Side-chain swaps in a minibinder against a ubiquitin-like protease family protein

A histidine on a target helix sat at the heart of the site, where side chains from the second and third helices of a 66-residue minibinder converged. The target was a ubiquitin-like protease family profile domain-containing protein from Pseudomonadota. All structures and binding outcomes here were computed, not measured.

Target sequence: MDYLTIADDLVFRDEKTDERVVFNYFTWVEVIKGIIFKYTEKSKEDIDFLVLSHSLVKNANNNYISVVLCSHEVEYHWAMLIVYGELYWNHGVTQNEPDGYWDWETDYRKSNGLAEDSFVFID

Starting binder and first lead: SMTLWEQVVEKMKKAIETGDKDDILEALKYMQRYRKQKRESGDKVSEEERFIMRSFERDYGPKLLQ

Predicted starting complex, target first:
């Protein structure tokens, strides 16, 4: 997967209801990478490879259903799942977001010019 | 009026009863709304709520991809 295929402002539509979601896919990926860098020992190079090669990430923008599946959990969950696998809390990693996580994530998005929200649902 | 969590539970129950892809998808959308509400308020999703939602996604999410 190359960098040019990962973009913000992707629009997906439910054909049955005409409901839409704006998927900021680039932002979503960068937040996941940032979480892994902050909360694990992995280098930036290893993080890039791990995240961009993971099937969860590669399939996220396939269609409306895939986007909704990615949207129902926070990026911290996906980040820890990518690094540790299912049941990542068995590796000494919290199931809930760590203390200070949301302040950090908000600042991370701002300081890196990322979208405020990874998913914006439009009726 | 029902709280947002109560609405998530009702959507999950309907999806479990029907097995319909549209109902499963609707439940996941309500989970996204609930998670967003918690993020914006600075509150955490409880351990029980998290277990319930993840169990639902594990059991019913794959049906969306069939």
């Amino acid at each position: 997967m190359d960098y040019l295929t990962i973009a913000d402002d992707l629009v997906f539509r439910d054909e049955k209801t005409d409901e839409r979601v704006v998927f900021n896919y680039f932002t979503w990926v960068e937040v996941i990478k940032g979480i892994i860098f902050k909360y694990t020992e992995k280098s930036k190079e290893d993080i890039d490879f791990l995240v961009l090669s993971h099937s969860l990430v590669k399939n996220a923008n396939n269609n409306y259903i895939s986007v909704v599946l990615c949207s129902h959990e926070v990026e911290y969950h996906w980040a820890m799942l990518i690094v540790y696998g299912e049941l990542y809390w068995n590796h000494g990693v919290t199931q809930n977001e760590p203390d200070g996580y949301w302040d950090w994530e908000t600042d991370y998005r701002k300081s890196n010019g990322l979208a405020e929200d990874s998913f914006v649902f439009i009726d | 009026s029902m709280t947002l969590w109560e609405q998530v539970v009702e959507k999950m129950k309907k999806a479990i009863e029907t097995g319909d892809k549209d109902d499963i998808l609707e439940a996941l959308k309500y989970m996204q709304r609930y998670r967003k509400q918690k993020r914006e308020s600075g509150d955490k999703v409880s351990e029980e709520e998290r277990f319930i939602m993840r169990s639902f996604e594990r059991d019913y999410g794959p049906k969306l991809l069939q």

1. Arg35Tyr changed a binder helix 2 arginine that hydrogen-bonded to the backbone of target His72 and lay against Glu73 and Val74. Here the swap raised predicted binding, and the mutant became the current lead. Tyrosine rested on all three and hydrogen-bonded to Glu73, so a ring with a polar tip probably suited this partly charged surface.

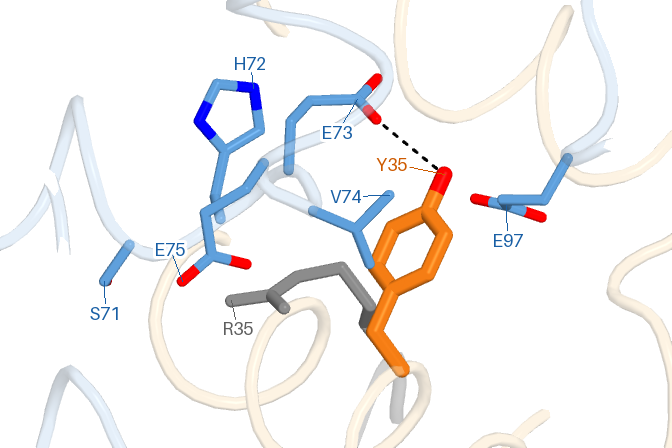
Arg35Tyr near target His72, Glu73 and Val74, with the old side chain gray, the new one orange and target residues blue. Here and below, any dashes link polar atoms that lie close in one sampled model; some don't hold up in repeat predictions, and the text doesn't count them.

2. Glu47Asp and Glu57Ser changed helix 3 glutamates that respectively grazed target Asn96 and leaned on His72. Benchmarked against the current lead, the mutant ranked far higher for predicted binding, and both swaps were kept. Binder Asp47 hydrogen-bonded to Asn96, and Ser57 to His72. Shorter side chains may have placed their polar groups better, though neither swap could be credited alone.

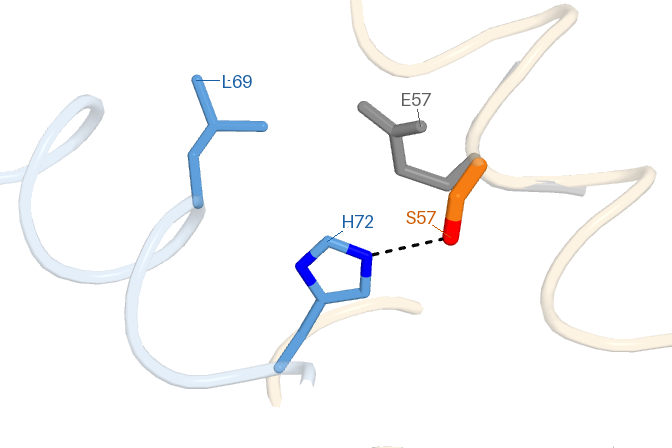
Glu57Ser beside target Leu69 and His72.

3. Met31Ile replaced a helix 2 methionine touching target His72. Binding was expected to match that of the current lead, which stayed. Isoleucine touched the same histidine, suggesting that either hydrophobic shape served.

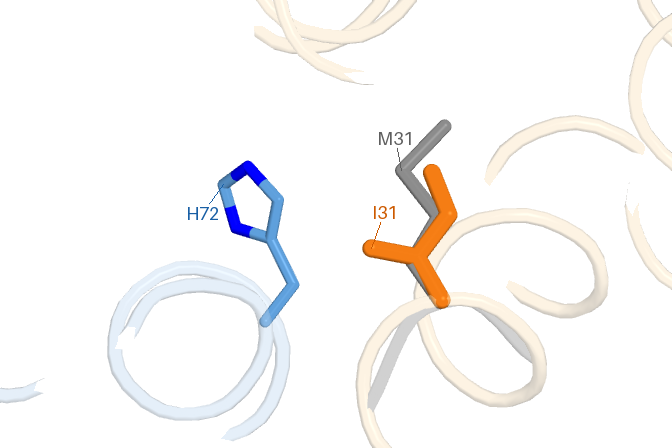
Met31Ile beside target His72.

4. Arg39Gln came with Asp47Ile. The helix 2 arginine had lain on target Trp102 and paired with Asp117, while the aspartate bonded to Asn96. Against the target, the mutant was predicted to perform on par with the current lead and was set aside. Glutamine kept only the Trp102 contact, and isoleucine merely brushed Gln95 and Asn96. The lost polar links seemed dispensable, unless the swaps offset each other.

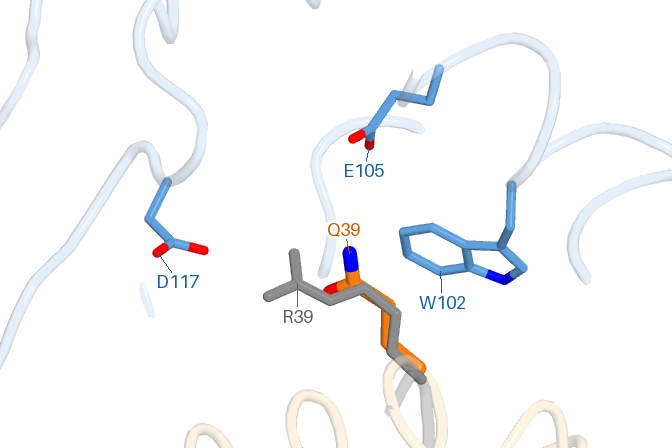
Arg39Gln near target Trp102, Glu105 and Asp117.

5. Gln32Arg changed a helix 2 residue resting on target Ser71 and Phe121, and Arg50Glu a helix 3 residue bonded to target Asn96 and Glu97. The computed verdict was a large loss, and both were dropped. Binder Arg32 added a hydrogen bond to the target's Phe119 backbone, but Glu50 lost its partners and sat near target Glu73. Charge repulsion was a plausible cause, though it was not isolated.

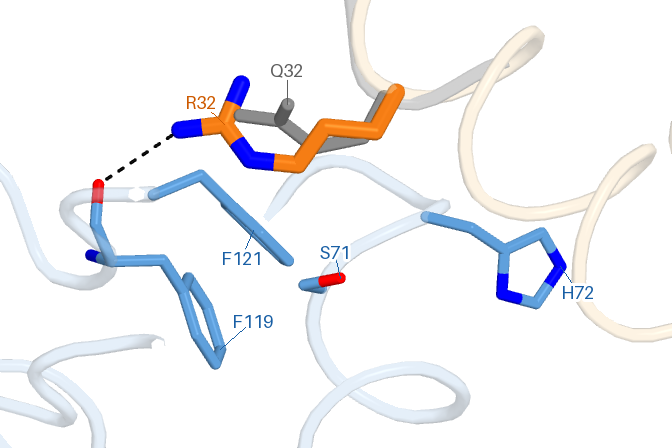
Gln32Arg among target Ser71, His72, Phe119 and Phe121.

6. Lys29Ile was paired with Arg54Phe. The helix 2 lysine had formed salt bridges with target Asp14 and Glu19 and a hydrogen bond with Tyr64. The helix 3 arginine had paired with target Glu73 and bonded to His77 and Gln95. Here the swaps sharply lowered predicted binding and were discarded. Isoleucine retained packing against Val68 and Phe121, and phenylalanine met His77 and Trp89. Losing the polar links at either position could have explained the drop.

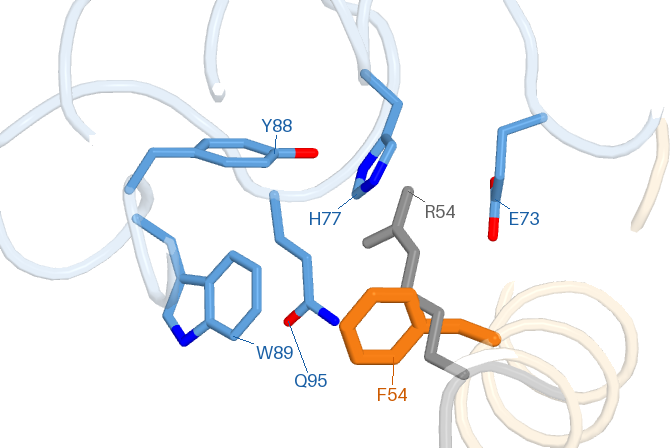
Arg54Phe near target Glu73, His77, Trp89 and Gln95.

7. Arg54His and Ser57Leu replaced the arginine paired with target Glu73 and the serine bonded to His72. Benchmarked against the current lead, the mutant ranked far lower for predicted binding and was not kept. It could not be placed reliably on the target, so no contacts were available to explain the result.

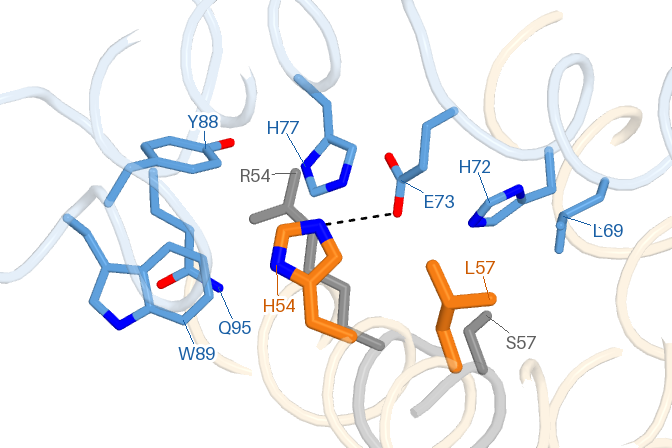
Arg54His and Ser57Leu with target Leu69, His72, Glu73 and His77.

8. Glu26Met changed a helix 2 glutamate with no lasting target partner. Expected binding was level with the current lead's, so glutamate stayed. Methionine found no partner either, which probably explained the indifference.

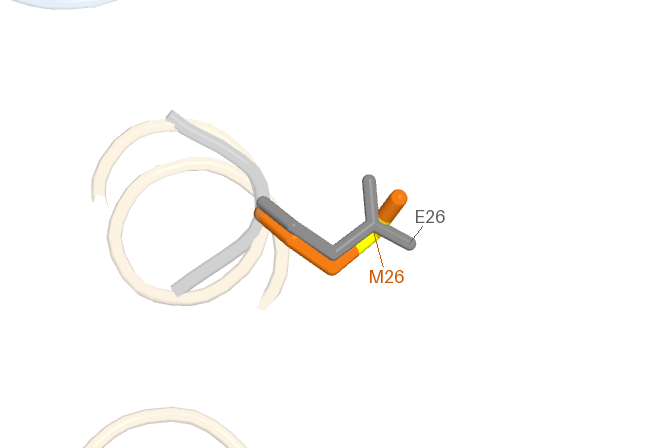
Glu26Met, with no target residue near enough to draw.

9. Ser57Leu alone replaced the serine hydrogen-bonded to target His72. Against the target, the modelled mutant performed far worse than the current lead, and serine was retained. Leucine still touched His72 but could not hydrogen-bond to it, and binder Arg54 lost its packing against target His77. The position apparently favored a small polar residue, and this swap could by itself have accounted for the loss in mutant 7.

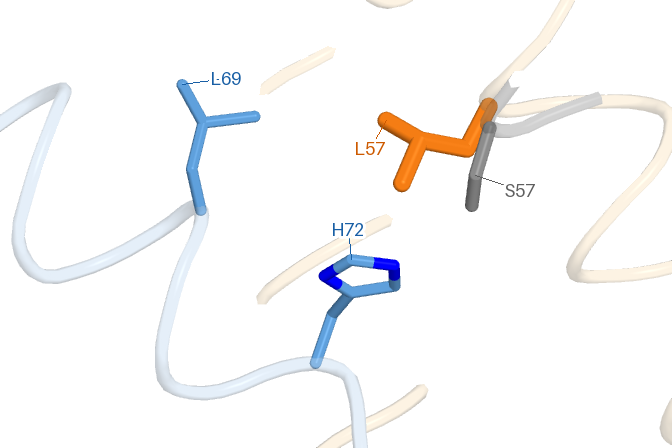
Ser57Leu beside target Leu69 and His72.

10. Lys29Glu reversed the charge of the lysine bridging target Asp14 and Glu19. The predicted verdict was a heavy loss, and lysine stayed. No dependable bound arrangement emerged, so repulsion from those acidic residues remained an inference from the lead's structure.

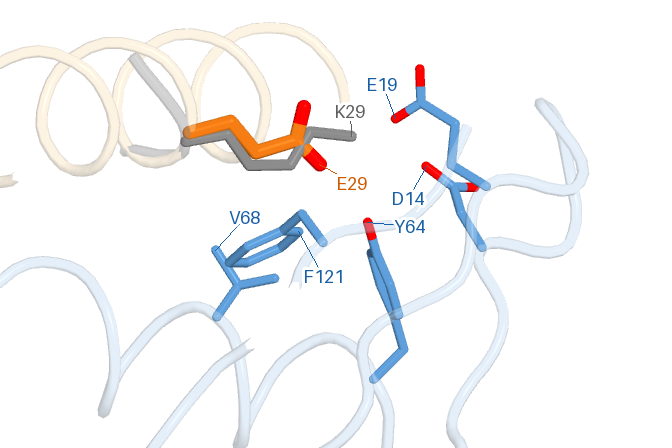
Lys29Glu laid onto the earlier design's pose, near target Asp14, Glu19 and Tyr64.

11. Arg39Lys changed the arginine that met target Trp102 and Asp117. Here the swap kept predicted binding steady and was not adopted. Lysine stayed on Trp102 and paired with target Glu105 instead, close to the target's positive Arg109. As in mutant 4, the Asp117 salt bridge looked optional.

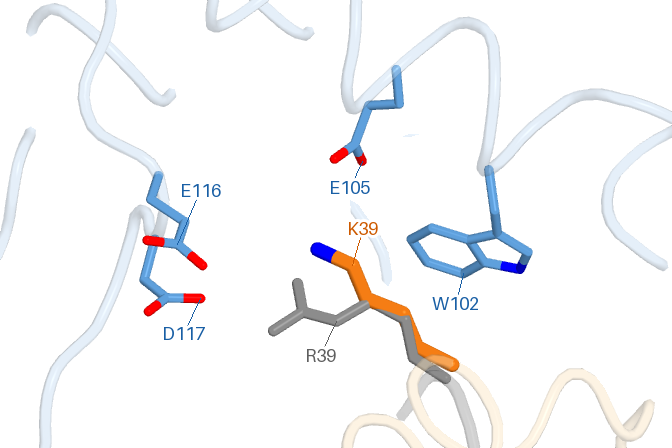
Arg39Lys near target Trp102, Glu105, Glu116 and Asp117.

12. Arg54Phe alone removed the arginine linked to target Glu73, His77 and Gln95. Benchmarked against the current lead, the mutant ranked far lower for computed binding and was rejected. The ring lay against target His77 and Trp89, but the salt bridge and hydrogen bonds were gone. Aromatic packing seemingly could not replace that network. The share of Lys29Ile in mutant 6 remained unknown.

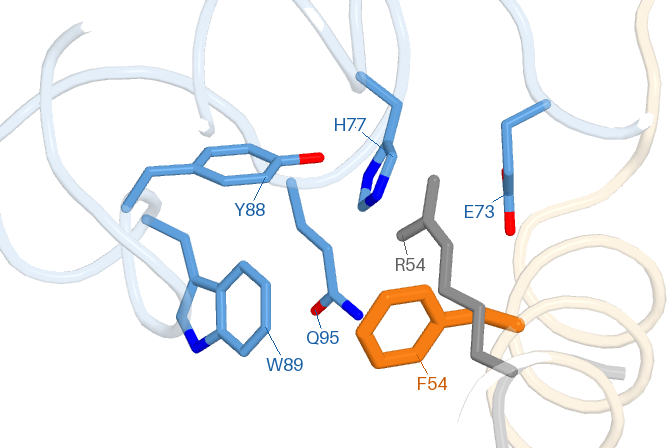
Arg54Phe among target Glu73, His77, Tyr88, Trp89 and Gln95.

13. Leu28Tyr enlarged a helix 2 leucine nestled against target Leu69 and His72. Binding was expected to be far weaker than the current lead's, so leucine remained. Tyrosine reached the same residues, but binder Ser57 lost its packing against His72, and binder Lys29 its contact with Phe121. The larger ring may have crowded the area around the histidine.

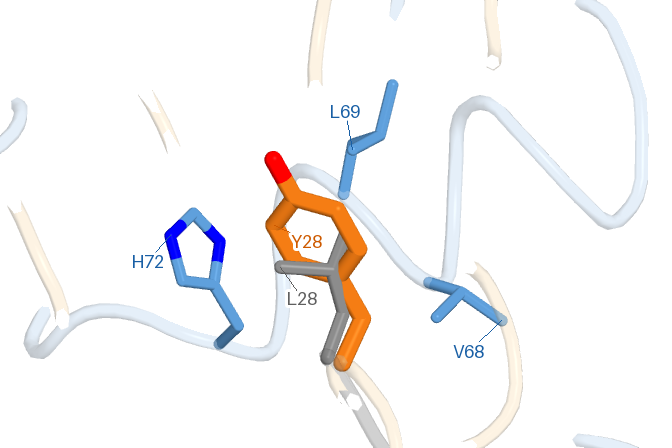
Leu28Tyr beside target Val68, Leu69 and His72.

14. Gln32His changed the glutamine lying on target Ser71 and Phe121. Against the target, the mutant was predicted to perform better than the current lead and replaced it. Histidine kept those contacts, reached target Phe119 and hydrogen-bonded to the Ser71 backbone. A compact polar ring probably suited a spot offering both aromatic neighbors and an accessible backbone.

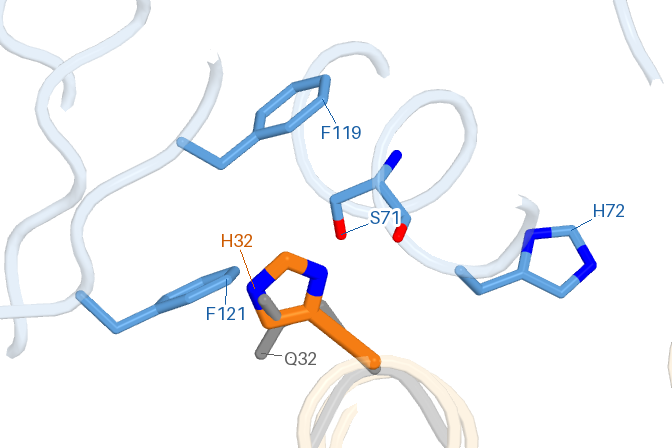
Gln32His among target Ser71, His72, Phe119 and Phe121.

15. Leu25Val shortened a helix 2 leucine covering target Tyr64, Ile65 and Val68. The computed verdict was neutral, and the lead stood. Valine reached only Val68, suggesting that the other contacts added little.

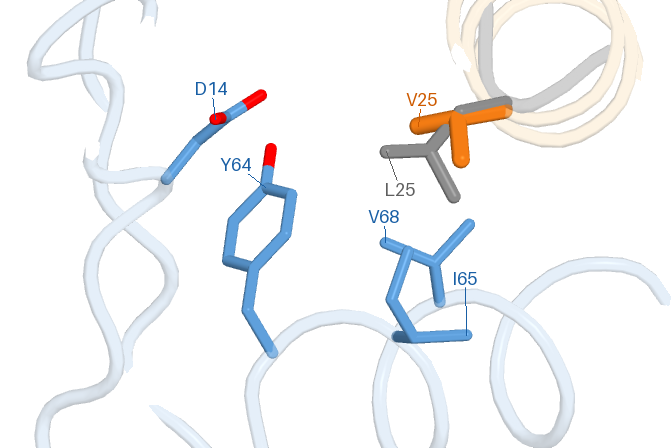
Leu25Val near target Tyr64, Ile65 and Val68.

16. Glu26Met was repeated on the current lead, where the glutamate sat near the like-charged target Glu19. Here the swap left predicted binding about the same and was not carried forward. Methionine made no persistent contact, and any repulsion it relieved was probably minor.

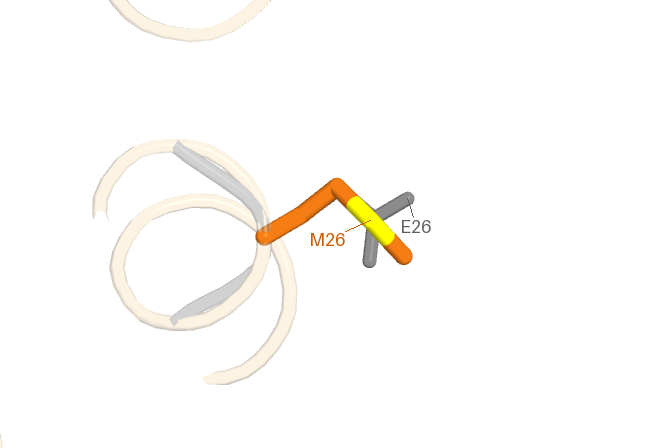
Glu26Met, with no target residue within drawing range.

17. Met31Ile was repeated with the methionine still against target His72, now next to binder His32. Benchmarked against the current lead, the mutant ranked about equally for predicted binding, and methionine stayed. Isoleucine preserved the His72 contact, while binder Tyr35 lost its hydrogen bond to target Glu73, hinting that this bond was not essential.

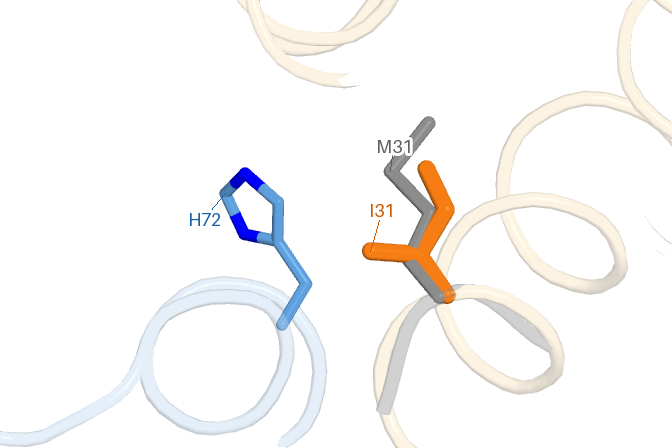
Met31Ile next to target His72.

The best design was mutant 14, which carried Gln32His, Arg35Tyr, Glu47Asp and Glu57Ser. It ranked far above the start for predicted binding, with a confidently modelled interface.

Final binder: SMTLWEQVVEKMKKAIETGDKDDILEALKYMHRYYKQKRESGDKVSDEERFIMRSFSRDYGPKLLQ

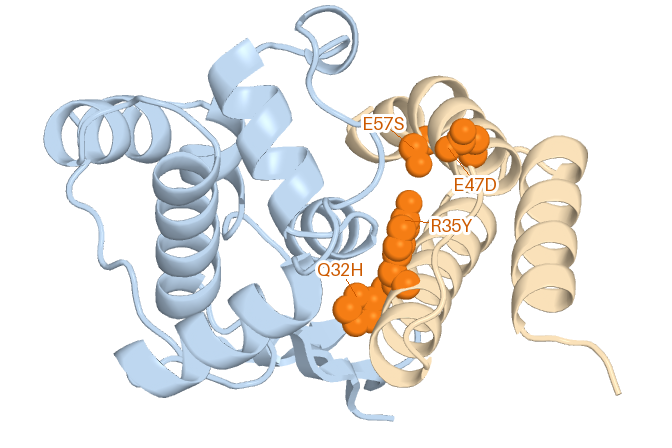
The whole final complex, with the target pale blue, the binder pale orange and side chains that differ from the start as orange spheres.

The predictions favored a binder that fitted closely around target His72, with leucine at 28, a small hydrogen-bonding serine at 57, and methionine or isoleucine at 31. Beside these they favored polar rings: binder His32 against target Ser71, Phe119 and Phe121, and binder Tyr35 over target His72, Glu73 and Val74. The acidic surroundings appeared to call for positive side chains, with binder Lys29 facing target Asp14 and Glu19, binder Arg54 facing Glu73 and, less certainly, binder Arg50 facing Glu97.

Binder positions 25, 26, 39 and 47 tolerated the alternatives tried, although 47 was only changed alongside another position. The predictions disfavored a bulky ring at 28, leucine at 57, an acid at 29 and possibly at 50, and trading the polar network of Arg54 for aromatic packing.